# Fitting a nanobody to a Rickettsia guanosine polyphosphate pyrophosphohydrolase

The nanobody (VHH) considered here covers a helical surface where hydrophobic side chains and a histidine lie among several glutamates. This surface belongs to the target, guanosine polyphosphate pyrophosphohydrolase from an unclassified Rickettsia. Every structure and outcome below is computed, and none rests on a binding measurement.

Target sequence: MEDINDWQVKYENCKYADRLLSKLSELNQQVTIPVNINEITKGIYYAKKYHGSQMRQSGDPYYSHPIEVAYMVAEYAVLKIPKYYRTDMIITSLLHDTIEDTTLTENMIGRVFGKQIASQVKDLTRVKSYGKISAAEIIELLFQQKKKDVLFIKLFDRLHNMQTIGAKSPEKINKIRKETMECFLTLAAHLGIGNIEKEMIKLCAQIQKMVHH

Starting nanobody: AVQLQASGGGFVQPGGSLRLSCAASGFTFNSYRMGWFRQAPGKEREFVSAINGYGVSTYYADSVKGRFTISRDNSKNTVYLQMNSLRAEDTATYYCARATFILNPERFRAGEVDVWGQGTQVTVSS

A model of the two together, with the target as the first chain:
């Protein structure tokens, strides 16, 4: 990996990274085991490099999405499930779309961040050797494997996508709403974070109204 | 403690109707897929119908499709089974059930149930 030894020189700060890193510094003062800010900054570098200049329909860079997912995972872990406030959870959140959407590979992630993070990112990847699987199929598989920490990340990935759904087609909006109502609300209940369940219900109602305009 | 209390069974003539109710307590009702199973004497317990936690999707065994309707009232923590056009083969003990964590609606089988209700008898006879 050409960047292993010089990513720090190439790193460019941004408002999204500042928001996350400031929050993590604050949260680290509240916990027994702080996360490794330097390793997470490297995670931000890789997320930004491999997503590149991709843009969301909102006009934000695509990499703003995994940064916000990492922010939510960190904040809600400290609030609700402190054992999930871990460096690997934050980095996996930053990289969760990279195998699916970019040229970054599981092997490359393993060399840079270790096998645990590479395995977690692979677990969240919807593309399999026999085809792409649904979000519901990934959730069921991970639940059967007792990977609730990885599922915690998946929950906030869905929440952020709902918060930023934009002008997606009515068909896609209805698919997201139905998956959320059928799968993600049950997941939130089993993880013990019922306030997120209520937020998702509100968002489902809001996005349904967008279809009827 | 998680509890499911089924009621509304009884004796009815062929072509008649009954409405079963299942009152739930001790868990977050809204987030669980619920269903009805039935067991005739000497037979295995079989799937009848299921509904997701927010009522968006419903599922029926072929033998009851078009005659039975599942619904839920999340404000009352209650699931219902409206049974119309009843036939003798519908005679069974009907059990309310809460699903374990499964997301494939057509795979809701007895092995995927984590809480069973007591059961209520439905008898359809001339």

Numbering is sequential along each chain and follows no antibody scheme. At the start, the nanobody's CDR1 loop meets target Ala189 and His190, while CDR2 reaches target Met181, Glu182, Leu185 and Glu197. CDR3 lies over the patch around target Ile139.

All substitutions are in the nanobody. Each variant is compared with the parent sequence, the best design so far, and its substitutions are kept only if it ranks better.

## Variant 1

Ser31 to Pro and Tyr32 to Gly alter CDR1 residues that rest on target Ala189 and His190, respectively. Gly53 to Ala changes a CDR2 position with no lasting contact.

The variant ranks worse, and its placement on the target is uncertain. Proline restricts the backbone and glycine removes the aromatic ring, so either could disturb CDR1.

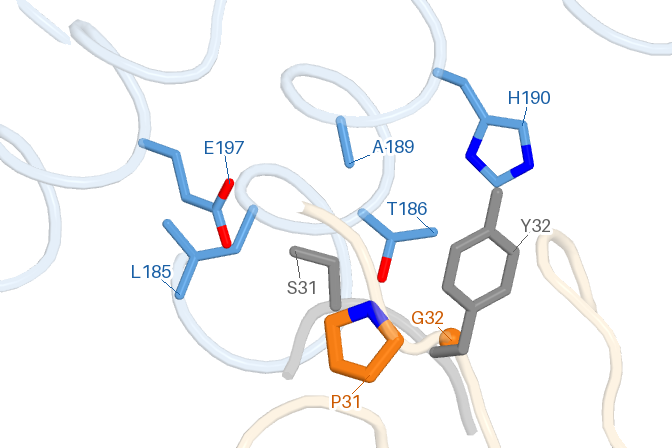
Ser31 to Pro and Tyr32 to Gly are overlaid on the parent pose near target Ala189 and His190, with old side chains gray, new ones orange and target residues blue. Each close-up shows one of several predicted models, with close polar atoms joined by dashes; only those that persist from model to model count as bonds in the text.

## Variant 2

Ser31 to Tyr, beside target Ala189, accompanies Gly53 to Ser and Phe101 to Pro. In CDR3, Phe101 lies against target Ile139, Phe143, Thr186 and His190.

This combination is predicted to bind worse and yields no reliable complex. Tyrosine may crowd CDR1, and proline may bend CDR3 unfavorably.

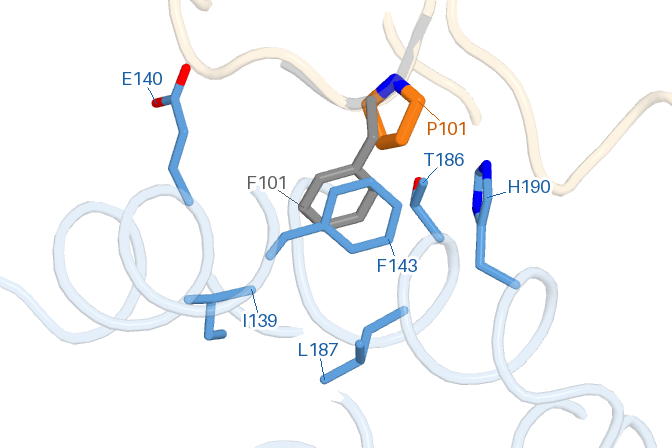
Phe101 to Pro is overlaid on the parent pose among target Ile139, Phe143, Thr186 and His190.

## Variant 3

Val56 to Trp and Tyr59 to Met change CDR2, where the valine touches target Met181 and the tyrosine grazes target Glu182. Phe101 to Met replaces the ring beside target Phe143.

The design ranks worse, with no dependable binding geometry. Tryptophan's bulk or methionine's flexibility could be responsible, but their effects cannot be separated.

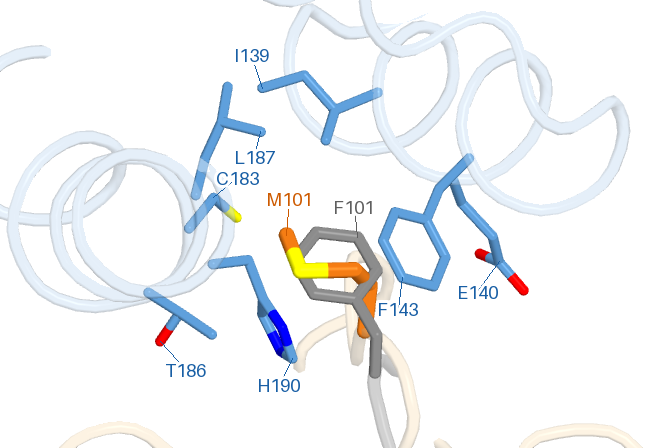
Phe101 to Met is shown with target Ile139, Phe143 and His190.

## Variant 4

The substitutions are Tyr32 to Ser, Tyr54 to Leu and Ile102 to Asn. Tyr32 contacts target His190, and Ile102 in CDR3 brushes target Glu140. Tyr54 in CDR2 leans on target Leu185 and hydrogen bonds to target Glu197.

Predicted binding is worse, and the interface is unresolved. The loss of aromatic and hydrophobic surface is a plausible cause.

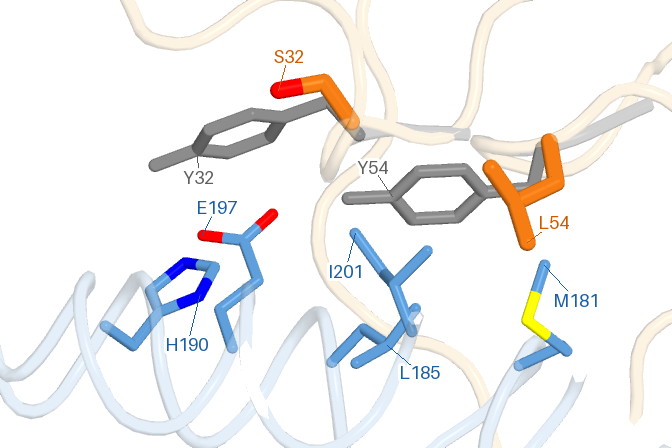
Tyr54 to Leu and Tyr32 to Ser are overlaid on the parent pose near target Leu185, His190 and Glu197.

## Variant 5

Ser57 to Tyr changes a CDR2 residue that hydrogen bonds to target Glu182. Phe101 to Ile and Leu103 to Arg change CDR3, where the leucine nestles among target Ala136, Ile139, Glu140 and Cys183.

The variant ranks worse and cannot be placed reliably. Despite the nearby glutamates, arginine may bring its charge into surroundings too nonpolar for it.

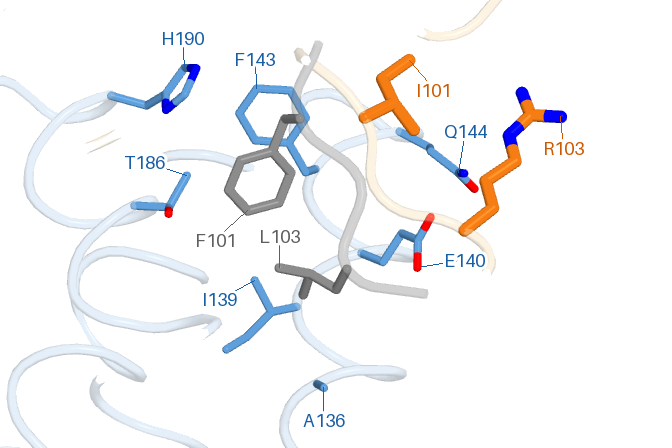
Leu103 to Arg and Phe101 to Ile are overlaid on the parent pose near target Ala136, Ile139 and Phe143.

## Variant 6

Ser31 to Pro, next to target Ala189, joins Phe101 to Ile and Leu103 to Ile, both at positions touching target Ile139.

The nanobody is predicted to bind worse, and no clear pose emerges. Both CDR3 positions stay hydrophobic, which suggests that side-chain shape or the CDR1 proline is the difficulty.

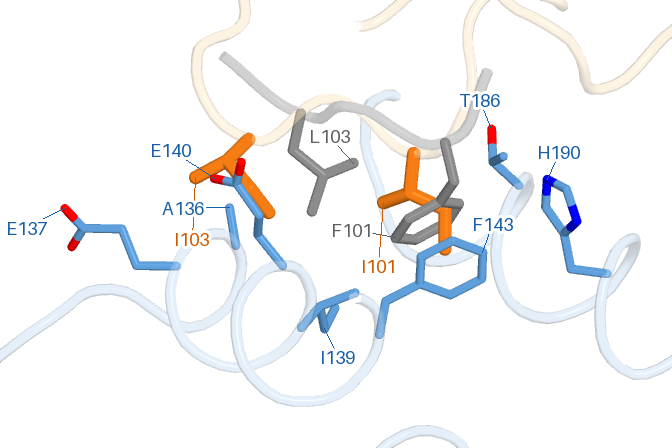
Leu103 to Ile and Phe101 to Ile appear beside target Ala136, Ile139 and Phe143.

## Variant 7

Thr100 to His, Asn104 to Ser and Ala110 to Arg all fall in CDR3. Asn104 just reaches target Glu140, while the others make no consistent contact.

The design ranks worse, without a trustworthy pose. The parent's sparse contacts here do not explain the result.

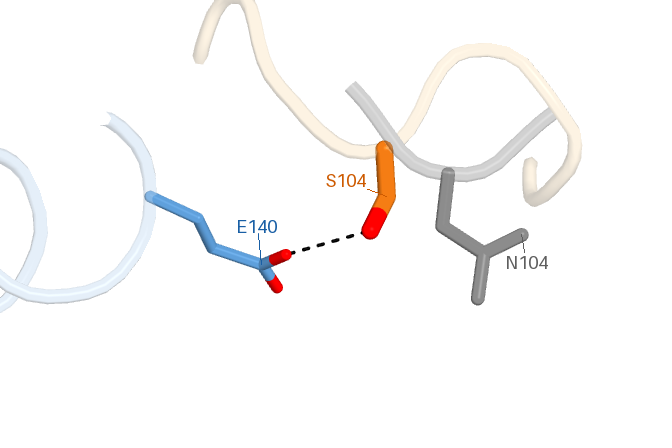
Asn104 to Ser is shown beside target Glu140.

## Variant 8

Ser31 to Ala and Arg33 to Ile in CDR1 accompany Asn104 to Leu. Ser31 rests on target Ala189, Arg33 has no consistent contact, and Asn104 grazes target Glu140.

The variant ranks far better and becomes the parent sequence, carrying all three substitutions forward. Ala31 fits against target Ala189 and His190, and its backbone hydrogen bonds to that histidine. Leu104 meets target Ala136, while Ile33 remains without a steady partner. Elsewhere, Phe101 gains contact with target Glu140, and Ser57 loses its bond to target Glu182.

Alanine may let CDR1 settle closer while leucine extends the nonpolar surface of CDR3, although no substitution can be credited alone.

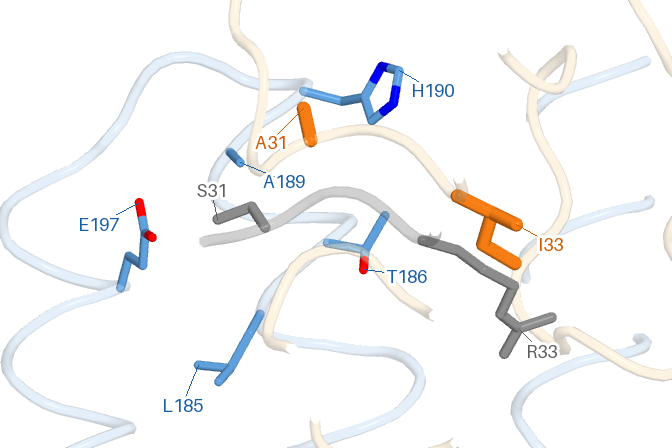
Ser31 to Ala and Arg33 to Ile are shown with target Ala189 and His190.

## Variant 9

Tyr32 to Ser and Leu104 to Asn change the residues lying on target His190 and Ala136, respectively. Ser57 to Glu alters a position that now lacks a steady contact.

This design is predicted to bind far worse, and its orientation is uncertain. Packing probably suffers in both CDR1 and CDR3, and the new glutamate may repel target Glu182.

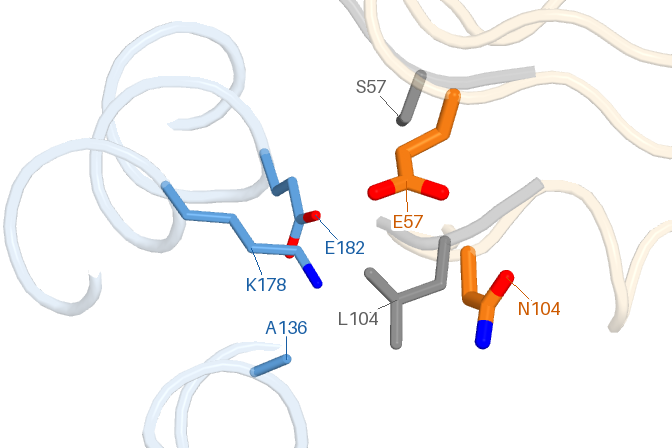
Leu104 to Asn and Ser57 to Glu appear with target Ala136, Lys178 and Glu182.

## Variant 10

Asn30 to Ser, Ala31 to Pro and Phe101 to Ile come together. In CDR1, Asn30 hydrogen bonds to target Glu197, as the Ala31 backbone does to target His190. Phe101 touches target Ile139, Glu140, Phe143 and His190.

The variant ranks far worse and gives no credible complex. Serine may be too short to reach the glutamate, and proline lacks a backbone amide hydrogen to donate.

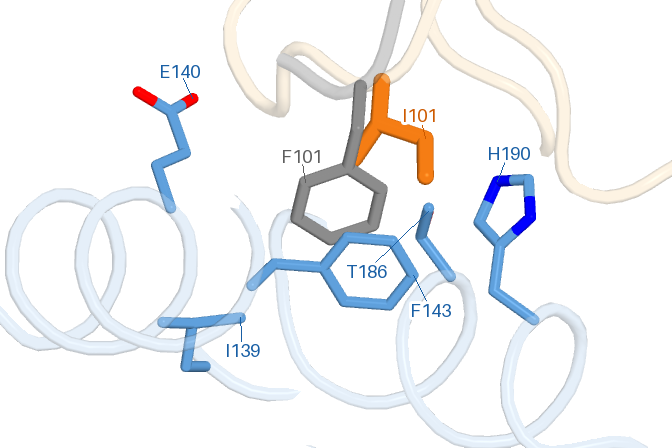
Phe101 to Ile is shown among target Ile139, Glu140, Phe143 and His190.

## Variant 11

Tyr54 to Thr shortens the side chain that engages target Leu185 and Glu197, and Phe101 to Val shortens the one spanning target Ile139, Glu140, Phe143 and His190. Pro105 to Ile changes a CDR3 residue with no lasting contact.

The design is predicted to bind better, and all three substitutions enter the parent sequence. The nanobody shifts on the target. Thr54 only brushes target Met181, Val101 rests on target Glu140, and Ile105 has no steady partner.

The gains appear in neighboring residues. The backbones of Thr100 and Ile102 now hydrogen bond to target Gln144 and Glu140, respectively, and Ile102 lies against target Phe143. In exchange, Val56 leaves target Met181, while Leu103 loses its packing, and Arg107 its salt bridge, with target Glu140. Removing the aromatic rings and the proline together may let CDR3 reseat with its backbone toward the target.

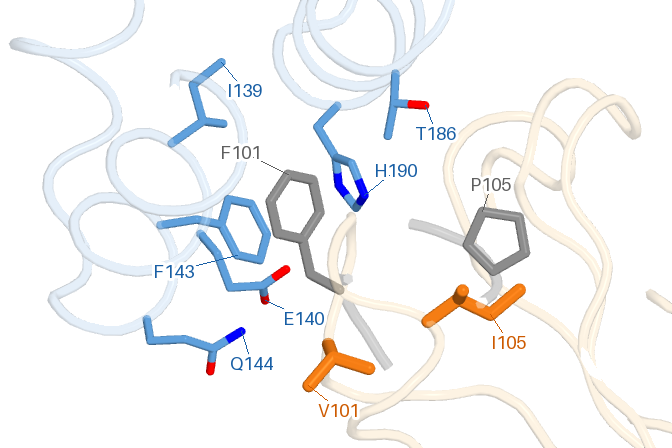
Phe101 to Val and Pro105 to Ile appear with target Glu140, Phe143 and Gln144.

## Variant 12

Tyr32 to Gly, at the contact with target His190, joins Thr100 to Lys and Leu104 to Ser. The Thr100 backbone bonds to target Gln144. Leu104 now covers target Ala136, Glu137 and Glu140, with a backbone hydrogen bond to the last.

The result ranks far worse, with no well-defined interface. Glycine and serine probably offer too little surface to replace the lost side chains.

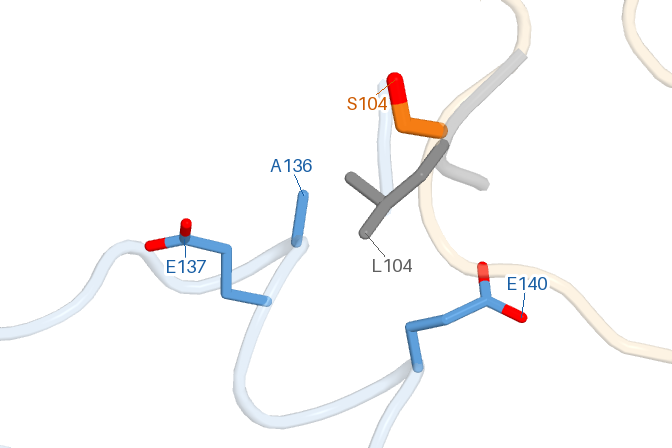
Leu104 to Ser is overlaid on the parent pose near target Ala136, Glu137 and Glu140.

## Variant 13

Asn30 to Lys and Ala31 to Trp change the CDR1 residues facing target Glu197, Ala189 and His190. Ile102 to Tyr changes a side chain lying on target Phe143 and His190.

Predicted binding is far worse, and the pose is uncertain. Every replacement is larger, so crowding may outweigh any attraction between lysine and the target's glutamate.

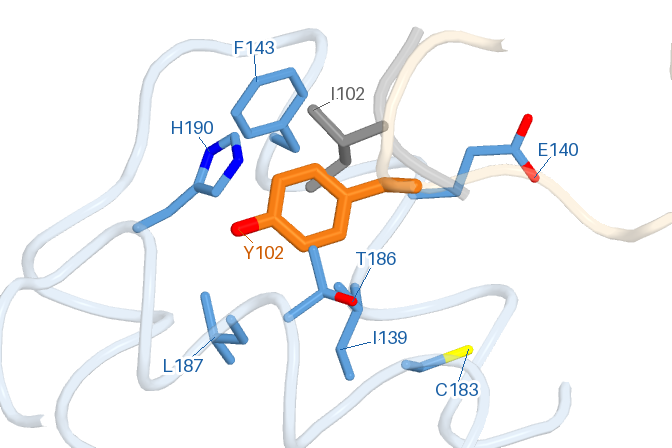
Ile102 to Tyr is shown among target Glu140, Phe143 and His190.

## Variant 14

Tyr32 to Phe and Val101 to Ile alter the contacts with target His190 and Glu140, respectively. Leu103 to Asn changes the side chain seated among target Ala136, Ile139, Cys183 and Thr186.

The variant ranks worse. Phe32 and Ile101 keep their predecessors' partners. Asn103 hydrogen bonds to the backbone of target Ala136 and still touches target Cys183, but no longer meets target Ile139 or Thr186. Ile102 gains packing with target Glu140, Thr186 and Leu187, while Leu104 loses its backbone bond to target Glu140.

A likely reading is that the new hydrogen bond does not repay the cost of placing a polar amide in a largely nonpolar site.

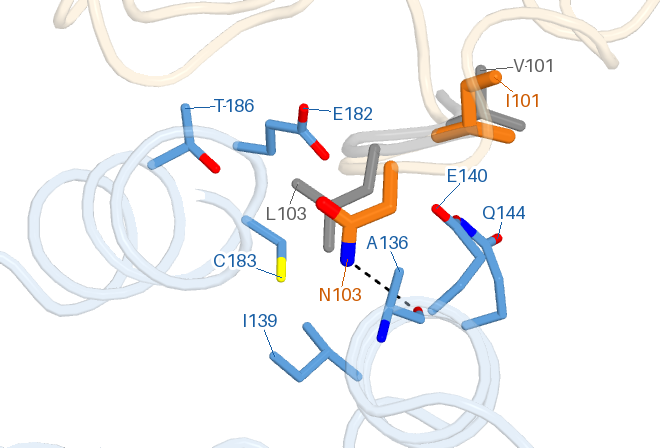
Leu103 to Asn and Val101 to Ile appear with target Ala136, Ile139, Glu140 and Cys183.

## Variant 15

Thr28 to Ser and Asn30 to Asp change CDR1, where the threonine grazes target Ala189 and the asparagine bonds to target Glu197. Leu104 to Val shortens the side chain over target Ala136, Glu137 and Glu140.

The nanobody is predicted to bind far worse and has no reliable placement. Aspartate may repel the glutamate to which asparagine can donate a hydrogen bond, and valine may lack leucine's reach.

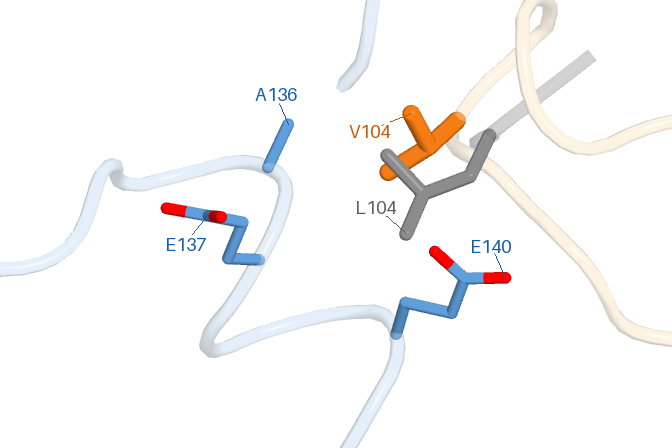
Leu104 to Val is shown beside target Ala136, Glu137 and Glu140.

## Variant 16

Thr54 to Arg changes a residue in slight contact with target Met181. Val113 to Lys and Asp114 to Leu alter the end of CDR3, where neither residue steadily touches the target.

The design ranks far worse, with no convincing complex. Direct contacts explain little, although the charge changes might disturb the conformation of CDR3.

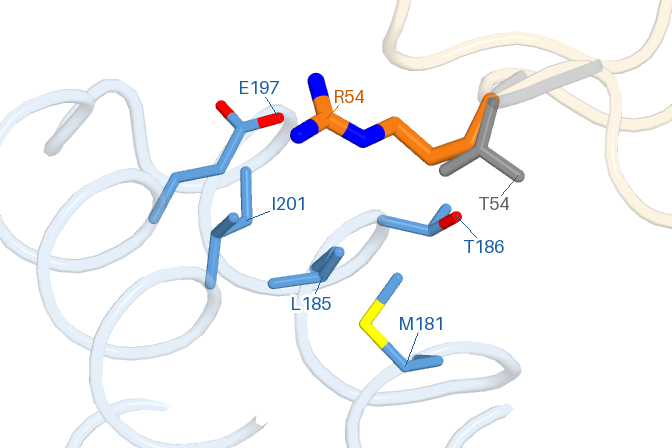
Thr54 to Arg is overlaid on the parent pose near target Met181, Leu185 and Glu197.

## The final design and the target's preferences

Variant 11 is the best design overall. It ranks far better than the start, and its interface is predicted with confidence. It carries Ser31 to Ala, Arg33 to Ile, Tyr54 to Thr, Phe101 to Val, Asn104 to Leu and Pro105 to Ile.

Final sequence: AVQLQASGGGFVQPGGSLRLSCAASGFTFNAYIMGWFRQAPGKEREFVSAINGTGVSTYYADSVKGRFTISRDNSKNTVYLQMNSLRAEDTATYYCARATVILLIERFRAGEVDVWGQGTQVTVSS

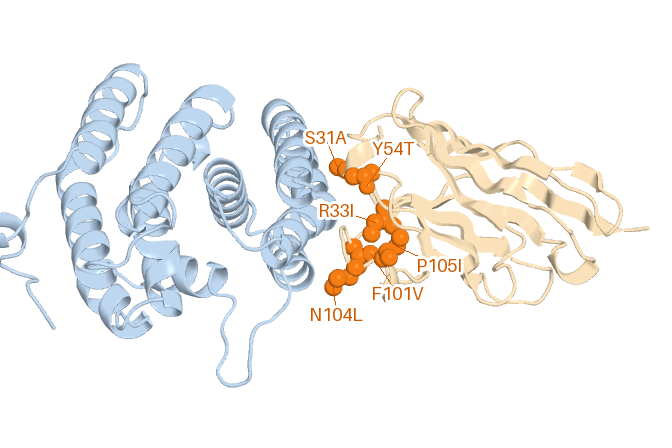
The final complex shows the target in pale blue and the nanobody in pale orange, with side chains that differ from the start as orange spheres.

The predictions favor an interface carried by nanobody positions 30 to 32 and 100 to 104, although each individual preference is inferred from grouped substitutions. In CDR1, they favor a neutral hydrogen bond donor at 30 for target Glu197, a small alanine at 31 against target Ala189 and His190, and an aromatic ring at 32 on that histidine.

In CDR3, they favor a backbone that hydrogen bonds to the target, reaching Gln144 from nanobody Thr100 and Glu140 from nanobody positions 102 to 104. Aliphatic side chains supply the packing: Val101 on target Glu140, Ile102 on target Phe143 and His190, Leu103 beside target Ile139 and Cys183, and Leu104 over target Ala136 and Glu137.

The same predictions argue against a charge at nanobody position 30, proline or a bulky ring at 31, a small residue at 32, and polar or shortened side chains at 102 to 104. Although this surface is rich in glutamates, no variant that introduces lysine or arginine ranks better, and the favored design meets those glutamates with neutral hydrogen bond donors set among close nonpolar contacts.